# Mutating a nanobody against a NIPSNAP family protein

The target was a NIPSNAP family protein from the Terrabacteria group.

Target sequence: MVYLVDSILVDPADASRYLELLETIYVPGAAKRGLTLVACWHTPEDLGEDVTVTAIWSFSDFAEWNEIRRKAVLDPAWHEWVEQATPLRKGGTRRFYYPASFSPLR

Starting nanobody, numbered sequentially along the chain: QVQLVESGGGLVQAGGSLRLSCAASGFPLGGYNTYWYRQAPGKEREWVAAILSFGLLTEYADSVKGRFTISRDNAKNTVYLQMNSLKPEDTAVYYCYVDVSLWYWGQGTQVTVSA

All structures and binding outcomes described here were computed rather than measured.

## Mutant 1: Gly55Arg, Leu57Gln, Ser101Thr

The starting nanobody was the first incumbent. In its CDR2 loop, Gly55 had no stable contact and Leu57 lay against target Arg70; in CDR3, Ser101 grazed target Gly92, Thr93 and Arg94.

This variant was predicted to be a far weaker binder than the incumbent. No reliable complex emerged, so contacts could not explain the loss.

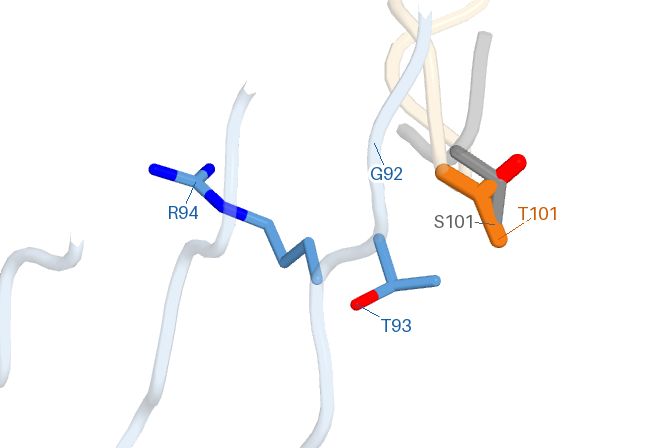
Ser101Thr beside target Gly92, Thr93 and Arg94, with the old side chain gray, the new one orange and target residues blue. Only one of the repeated predictions is pictured each time, with dashes for its possible hydrogen bonds; some don't hold up in repeat predictions, and the text doesn't count them.

## Mutant 2: Asn33Gln, Gly55Thr

Asn33, in CDR1, only brushed target Arg69, while the binder's Gly55 lacked a steady partner.

With both mutations made, the incumbent was still expected to be the better binder. Gln33 packed against target Arg69, Thr55 grazed target Asn66, and the binder's Phe54 and Val100 also gained contacts. These additions left the decline unexplained.

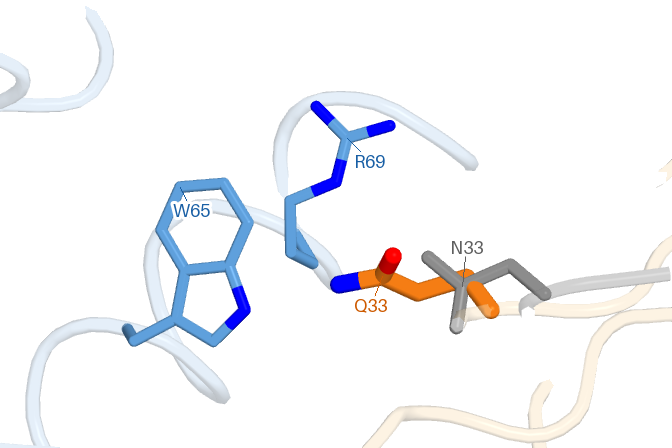
Asn33Gln with target Trp65 and Arg69.

## Mutant 3: Asn33Arg, Tyr97Leu, Asp99Arg, Ser101Pro

In CDR3, Tyr97 rested on target Val82 and Thr86, hydrogen bonding to the latter, and Asp99 formed a salt bridge with target Arg69. The binder's Asn33 and Ser101 made only glancing contacts.

The combination was predicted to strongly disfavor complex formation. It could not be placed on the target with confidence. Two new arginines near target Arg69 may have caused repulsion, and proline may have distorted the loop.

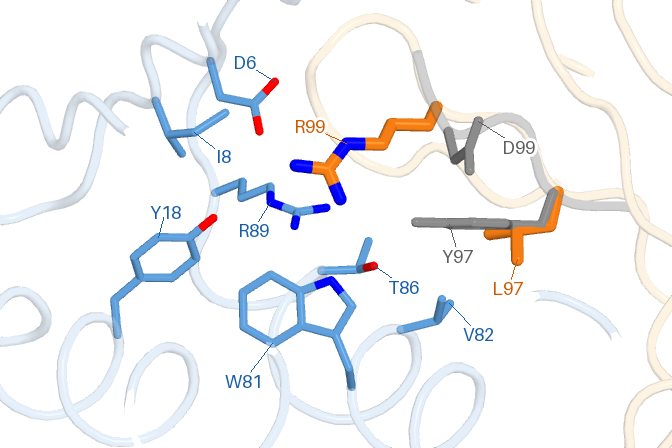
Asp99Arg and Tyr97Leu laid onto the earlier design's pose, with target residues including Val82, Thr86 and Arg89.

## Mutant 4: Tyr97Leu

This single CDR3 mutation removed the ring that touched target Val82 and Thr86, together with the hydroxyl that bonded to Thr86.

Predicted affinity went up, and the mutant became the incumbent. Leu97 scarcely reached target Val82, but the binder's Trp103 gained packing against target Trp81 and Val82, and its Ser101 against target Thr93. The smaller side chain may have let the bulky tryptophan settle onto the target helix.

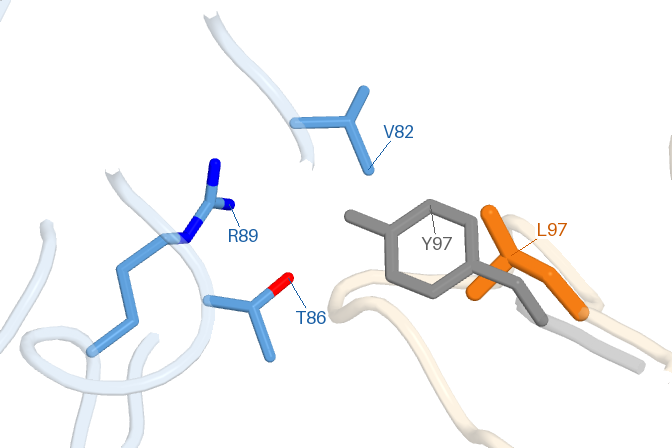
Tyr97Leu with target Val82, Thr86 and Arg89.

## Mutant 5: Gly55Thr, Ser101Ala

The binder's Gly55 still had no regular contact, whereas its Ser101 now sat against target Thr93.

The variant was modelled as a weaker binder than the incumbent. Thr55 packed against target Asn66, and Ala101 against target Thr93 and Arg94, with a backbone hydrogen bond to target Arg89. Nothing in these contacts accounted for the loss.

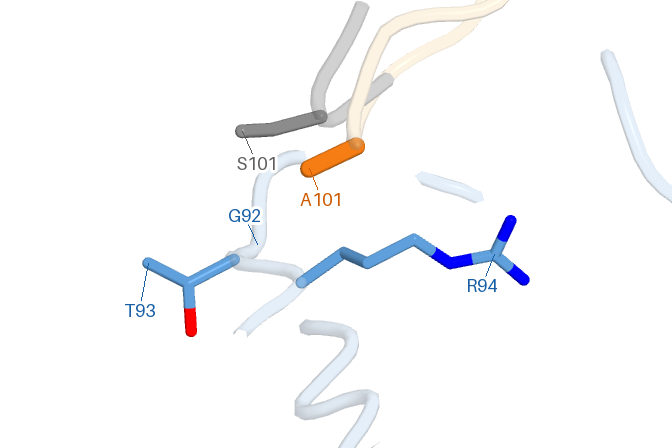
Ser101Ala with target Gly92, Thr93 and Arg94.

## Mutant 6: Asn33Thr, Tyr35Arg, Ser53Ala

Tyr35, in CDR1, hydrogen bonded to target Arg69 and lay against target Val73 and Trp78. The binder's Asn33 and Ser53 lightly touched target Arg69 and Asn66, respectively.

With these changes, the incumbent was expected to remain much the better binder. The mutant gave no trustworthy binding geometry. Plausibly, Arg35 sacrificed aromatic packing while bringing a positive charge close to target Arg69, although its effect was not isolated.

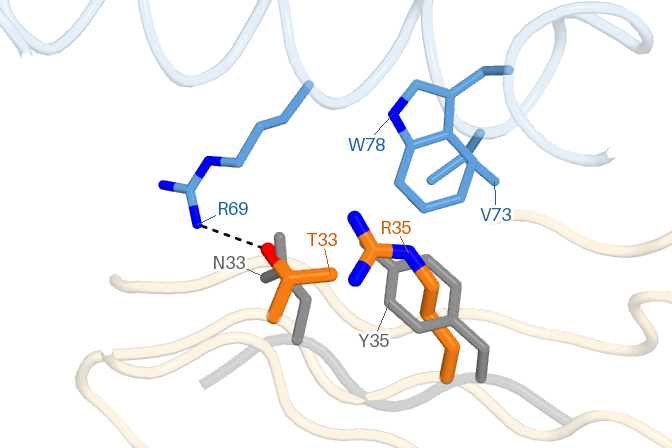
Tyr35Arg and Asn33Thr with target Arg69, Val73 and Trp78.

## Mutant 7: Asn33Asp, Val100Thr, Leu102Val

The binder's Asn33 just reached target Arg69. In CDR3, Val100 had no consistent partner and Leu102 rested on target Gly91.

The three mutations were predicted to favor complex formation, and all were carried forward. Asp33 formed a salt bridge with target Arg69, Val102 covered target Gly91 and Gly92, and Thr100 remained free. In CDR2, Leu52 and Phe54 also gained contacts. Pairing a carboxylate with the arginine was a plausible source of the gain, though the mutations were tested only together.

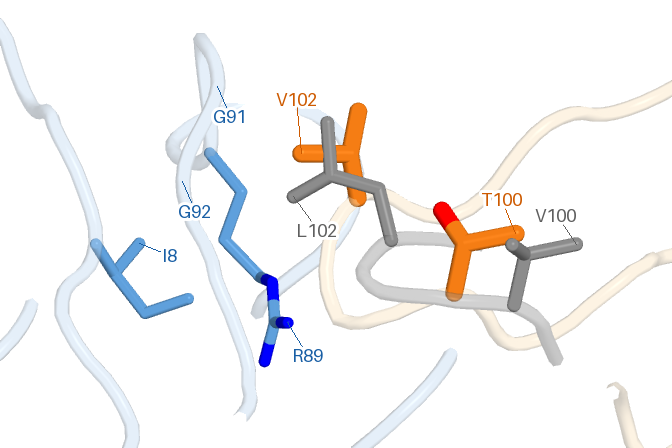
Leu102Val and Val100Thr with target Ile8, Arg89, Gly91 and Gly92.

## Mutant 8: Leu57Val, Val102Glu, Trp103Pro

Trp103, in CDR3, spread across target Trp81, Val82, Ala85, Thr86 and Arg89. Neighboring Val102 lay on target Gly91 and Gly92, and the binder's Leu57 skimmed target Asn66.

Computed affinity fell sharply. Pro103 retained only target Thr86 and Arg89, Glu102 met target Lys90 and Gly91 without a salt bridge, and Val57 grazed target Arg70. The binder's Phe54 and Trp105 also lost contacts. Reduced packing and proline's constrained backbone may both have contributed.

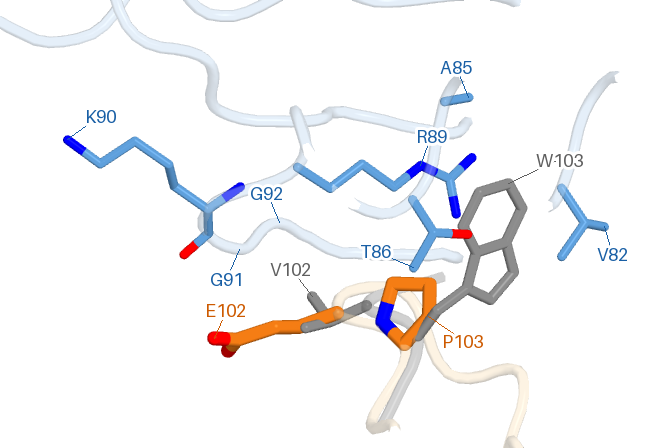
Trp103Pro and Val102Glu with target residues including Thr86, Arg89, Lys90 and Gly91.

## Mutant 9: Asp33Tyr, Glu59Phe

The binder's Asp33 was paired with target Arg69. Glu59, in CDR2, formed a salt bridge with target Arg70 and packed against it and target Val73 and Leu74.

The doubly aromatic variant was predicted to bind far more weakly than the incumbent. Tyr33 still touched target Arg69, and Phe59 target Val73 and Leu74, but both salt bridges disappeared, as did some surrounding packing. Neutral rings were apparently poor substitutes for acids opposite these arginines.

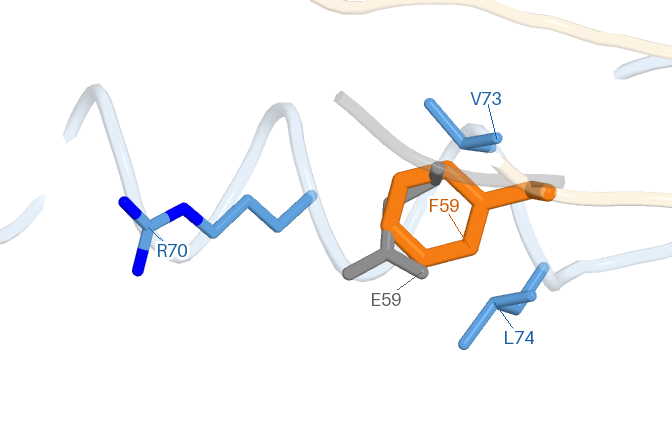
Glu59Phe with target Arg70, Val73 and Leu74.

## Mutant 10: Leu97Tyr, Trp103Gly

In CDR3, Leu97 made only marginal contact with target Val82, while Trp103 covered its broad patch between target Trp81 and Arg89.

With this pair in place, the incumbent was outperformed in predicted binding, and the mutant succeeded it. Restored Tyr97 regained its packing on target Val82 and Thr86 and its hydrogen bond, while Gly103 hardly touched the target. The binder's Asp99 gained packing against target Trp78, plus a salt bridge and backbone hydrogen bond to target Arg94, although its Phe54 and Trp105 lost contacts. Taken with mutant 4, this suggested that large rings at binder positions 97 and 103 competed for space.

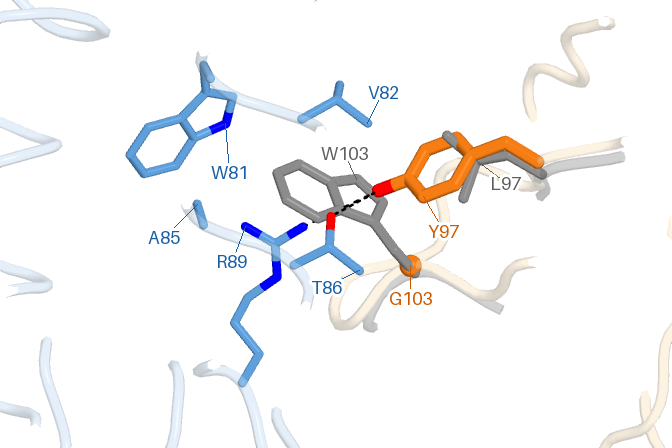
Trp103Gly and Leu97Tyr with target Trp81, Val82, Ala85, Thr86 and Arg89.

## Mutant 11: Leu57Trp, Asp99Leu, Thr100Glu, Ser101Leu

The binder's Asp99 now bridged target Arg69 and Arg94, and its Ser101 hydrogen bonded to the backbone of target Gly92. Its Leu57 lay on target Arg70, and its Thr100 brushed target Arg94.

Predicted affinity dropped steeply. Trp57 kept the contact with target Arg70, Glu100 found no partner, and Leu99 retained only target Trp78. Leu101 packed more widely but lost the hydrogen bond. Added hydrophobic surface probably could not repay the lost polar interactions.

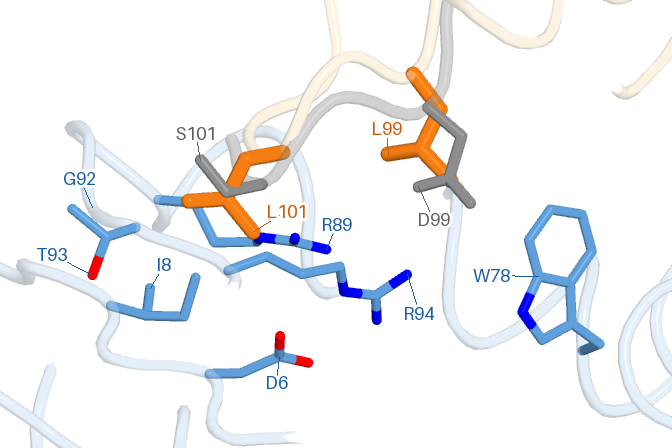
Ser101Leu and Asp99Leu with target residues including Ile8, Trp78, Gly92 and Arg94.

## Mutant 12: Gly55Thr, Leu57Val

Both mutations lay in CDR2, where Gly55 had no lasting contact and Leu57 leaned on target Arg70.

The pair was predicted to leave complex formation about unchanged, so the incumbent stayed. Val57 preserved the packing, Thr55 reached target Asn66, and the binder's Ser53 gained a backbone hydrogen bond to target Arg69. The extra contacts brought no evident benefit.

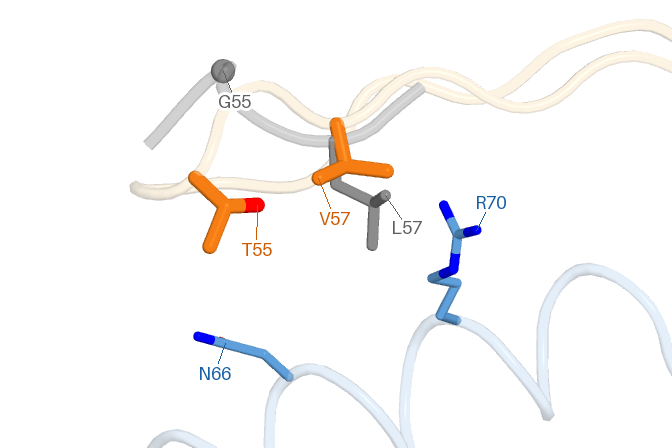
Leu57Val and Gly55Thr with target Asn66 and Arg70.

## Mutant 13: Asp33Thr, Asp99Leu, Val102Gln

The binder's Asp33 and Asp99 both paired with target Arg69, and Asp99 also with target Arg94. Its Val102 packed against target Arg89 and Gly91, with a backbone hydrogen bond to the former.

This variant was computed to be a much weaker binder than the incumbent. Thr33 hydrogen bonded to target Arg69, Leu99 touched target Trp78, and Gln102 lay on target Lys90 and Gly91. Removing both acids likely left the target's arginines without adequate countercharge.

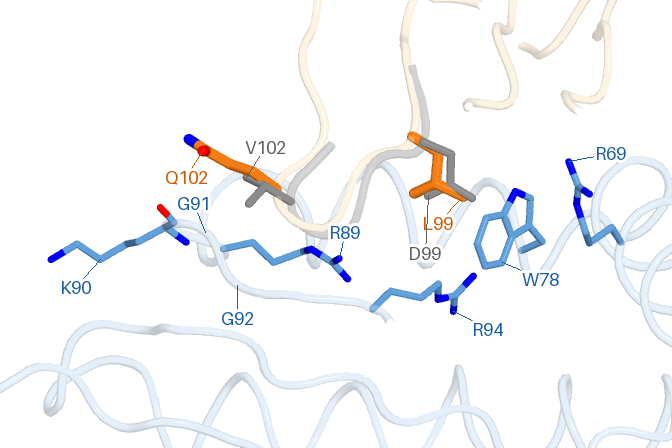
Val102Gln and Asp99Leu with target residues including Arg69, Trp78, Lys90 and Arg94.

## Mutant 14: Leu57Tyr, Asp99Asn, Gly103Val

The binder's Leu57 contacted target Arg70, its Asp99 held target Arg69 and Arg94, and its Gly103 skimmed target Thr86 and Arg89.

Against this combination, the incumbent was expected to be the better binder by far. Tyr57 kept its position's contact and Val103 packed more closely, but Asn99 merely grazed target Trp78 and Arg94. The binder's Glu59 also lost its salt bridge to target Arg70. Because asparagine resembles aspartate in size, the result hinted that charge mattered, though the bulkier companion mutations could have contributed.

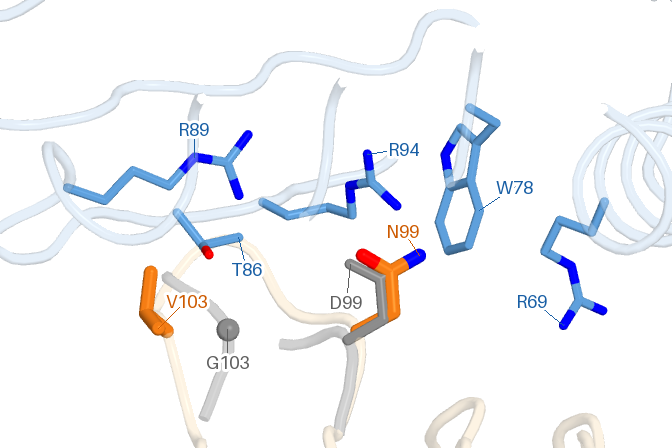
Asp99Asn and Gly103Val with target Arg69, Trp78, Thr86, Arg89 and Arg94.

## Mutant 15: Leu52Thr, Leu57Tyr, Ser101Gly

In CDR2, Leu52 and Leu57 lay against target Arg69 and Arg70, respectively. The binder's Ser101 bonded to target Gly92 and rested on target Thr93 and Arg94.

These mutations were predicted to disfavor complex formation. Tyr57 added a hydrogen bond to target Glu67, but Thr52 only brushed target Val73, and Gly101 had just a backbone bond to target Arg89. The binder's Tyr97 and Asp99 each lost a hydrogen bond. The two smaller residues may have loosened the fit.

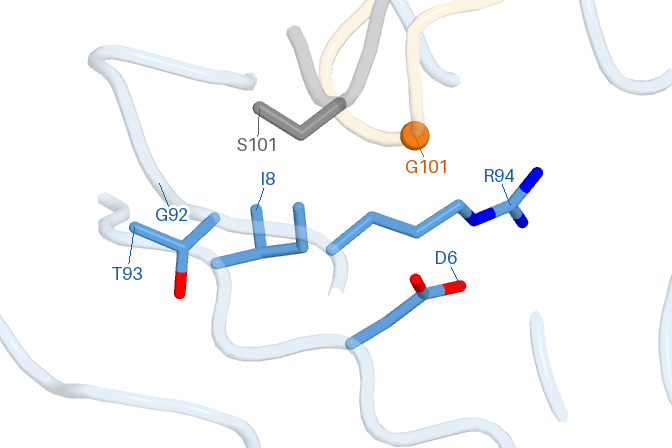
Ser101Gly with target residues including Gly92, Thr93 and Arg94.

## Mutant 16: Asp99Tyr, Ser101Ile

In CDR3, Asp99 engaged target Arg69, Trp78 and Arg94, while Ser101 lay along the target strand from Gly92 to Arg94.

Modelled affinity went down. Tyr99 packed against target Trp78 and Thr86, and Ile101 extended its reach to target Ile8 and Gly91. The loss of the aspartate's salt bridges probably outweighed this broader packing.

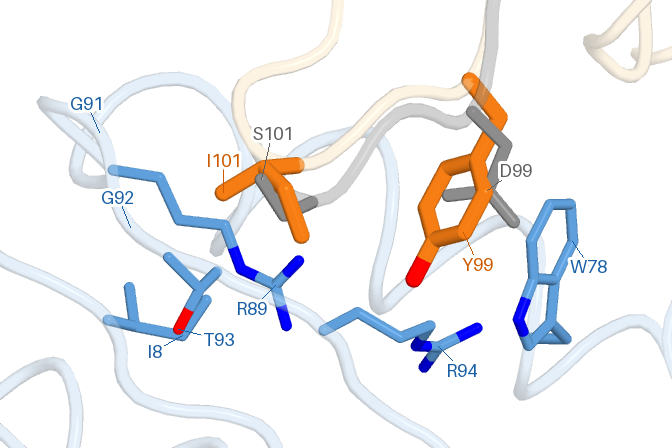
Ser101Ile and Asp99Tyr with target residues including Ile8, Trp78, Gly91 and Arg94.

## Mutant 17: Leu52Ile, Tyr97Ala, Asp99Leu, Thr100Arg

The binder's Leu52 touched target Arg69, and its Tyr97 target Val82 and Thr86. Its Asp99 held both salt bridges, while its Thr100 just reached target Arg94.

The variant was predicted to be a far weaker binder than the incumbent. Ile52 added target Val73, and Arg100 made a backbone bond to target Arg89, but Ala97 lost contact and Leu99 touched only target Val82. Losing aromatic packing and charge pairing together likely undermined CDR3.

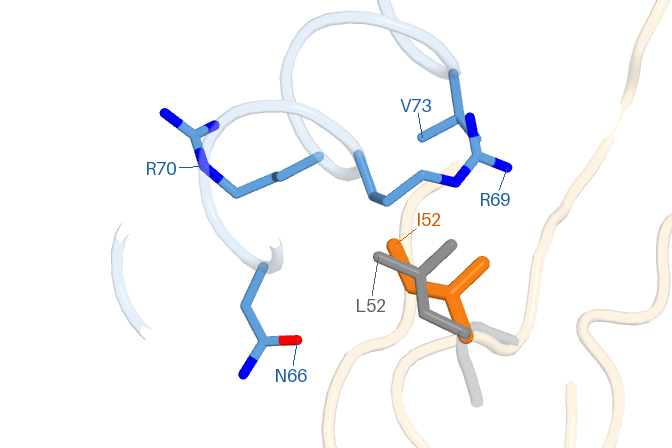
Leu52Ile with target Asn66, Arg69, Arg70 and Val73.

## Mutant 18: Gly31Asp, Thr34Ser, Gly55Thr, Ser101Ala

Gly31 and Thr34 in CDR1, like Gly55 in CDR2, had no stable target contacts. The binder's Ser101 bonded to target Gly92 and lay on target Thr93 and Arg94.

With all four made, the incumbent was outperformed in predicted binding, and the mutations were kept. Asp31 and Ser34 remained out of contact, Thr55 met target Asn66, and Ala101 kept the packing without the hydrogen bond. The binder's Ser53 gained a backbone bond to target Arg69.

Gly55Thr and Ser101Ala had fared worse in mutant 5, so the difference presumably lay in the CDR1 mutations or the altered background. Asp31 might have attracted the target's arginines from a distance, but the contacts did not settle this.

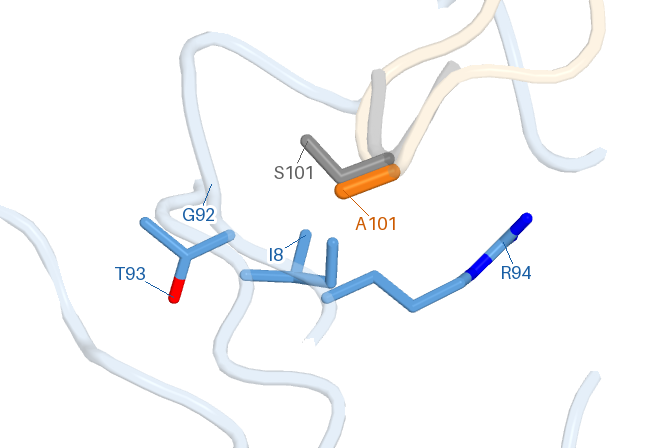
Ser101Ala with target Ile8, Gly92, Thr93 and Arg94.

## The resulting design and the target's preferences

Mutant 18 was the best design overall, predicted to bind far better than the starting nanobody. It carried Gly31Asp, Asn33Asp, Thr34Ser, Gly55Thr, Val100Thr, Ser101Ala, Leu102Val and Trp103Gly, and its interface was modelled with confidence.

Final sequence: QVQLVESGGGLVQAGGSLRLSCAASGFPLGDYDSYWYRQAPGKEREWVAAILSFTLLTEYADSVKGRFTISRDNAKNTVYLQMNSLKPEDTAVYYCYVDTAVGYWGQGTQVTVSA

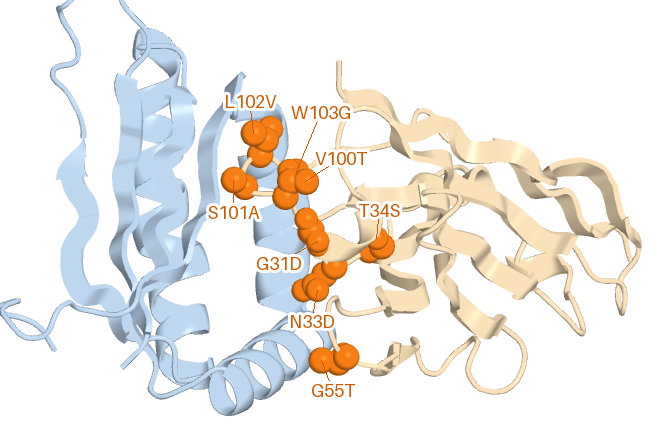
The final complex, with the target pale blue, the binder pale orange and side chains that differ from the start as orange spheres.

The predictions favored acids opposite the target's arginines: binder Asp33, Glu59 and Asp99 paired with target Arg69, Arg70 and Arg94, respectively. The binder's aromatic Tyr35, Tyr37 and Trp47 covered target Val73, Leu74, Trp78 and His79, while framework Arg45 paired with target Glu83; of these four, only Tyr35 was ever varied.

In CDR3, the favored arrangement placed Tyr97 on target Val82 and Thr86, with glycine at position 103 and compact Ala101 and Val102 along the target strand. In CDR2, Leu52 and Leu57 supplied aliphatic packing against the target's arginines, with valine apparently tolerated at 57.

The predictions argued against arginine at binder positions 33, 35 or 99, large rings at both 97 and 103, and trading salt bridges for hydrophobic contact. Every mutant that replaced the binder's Asp99 fared worse, although each also carried other mutations.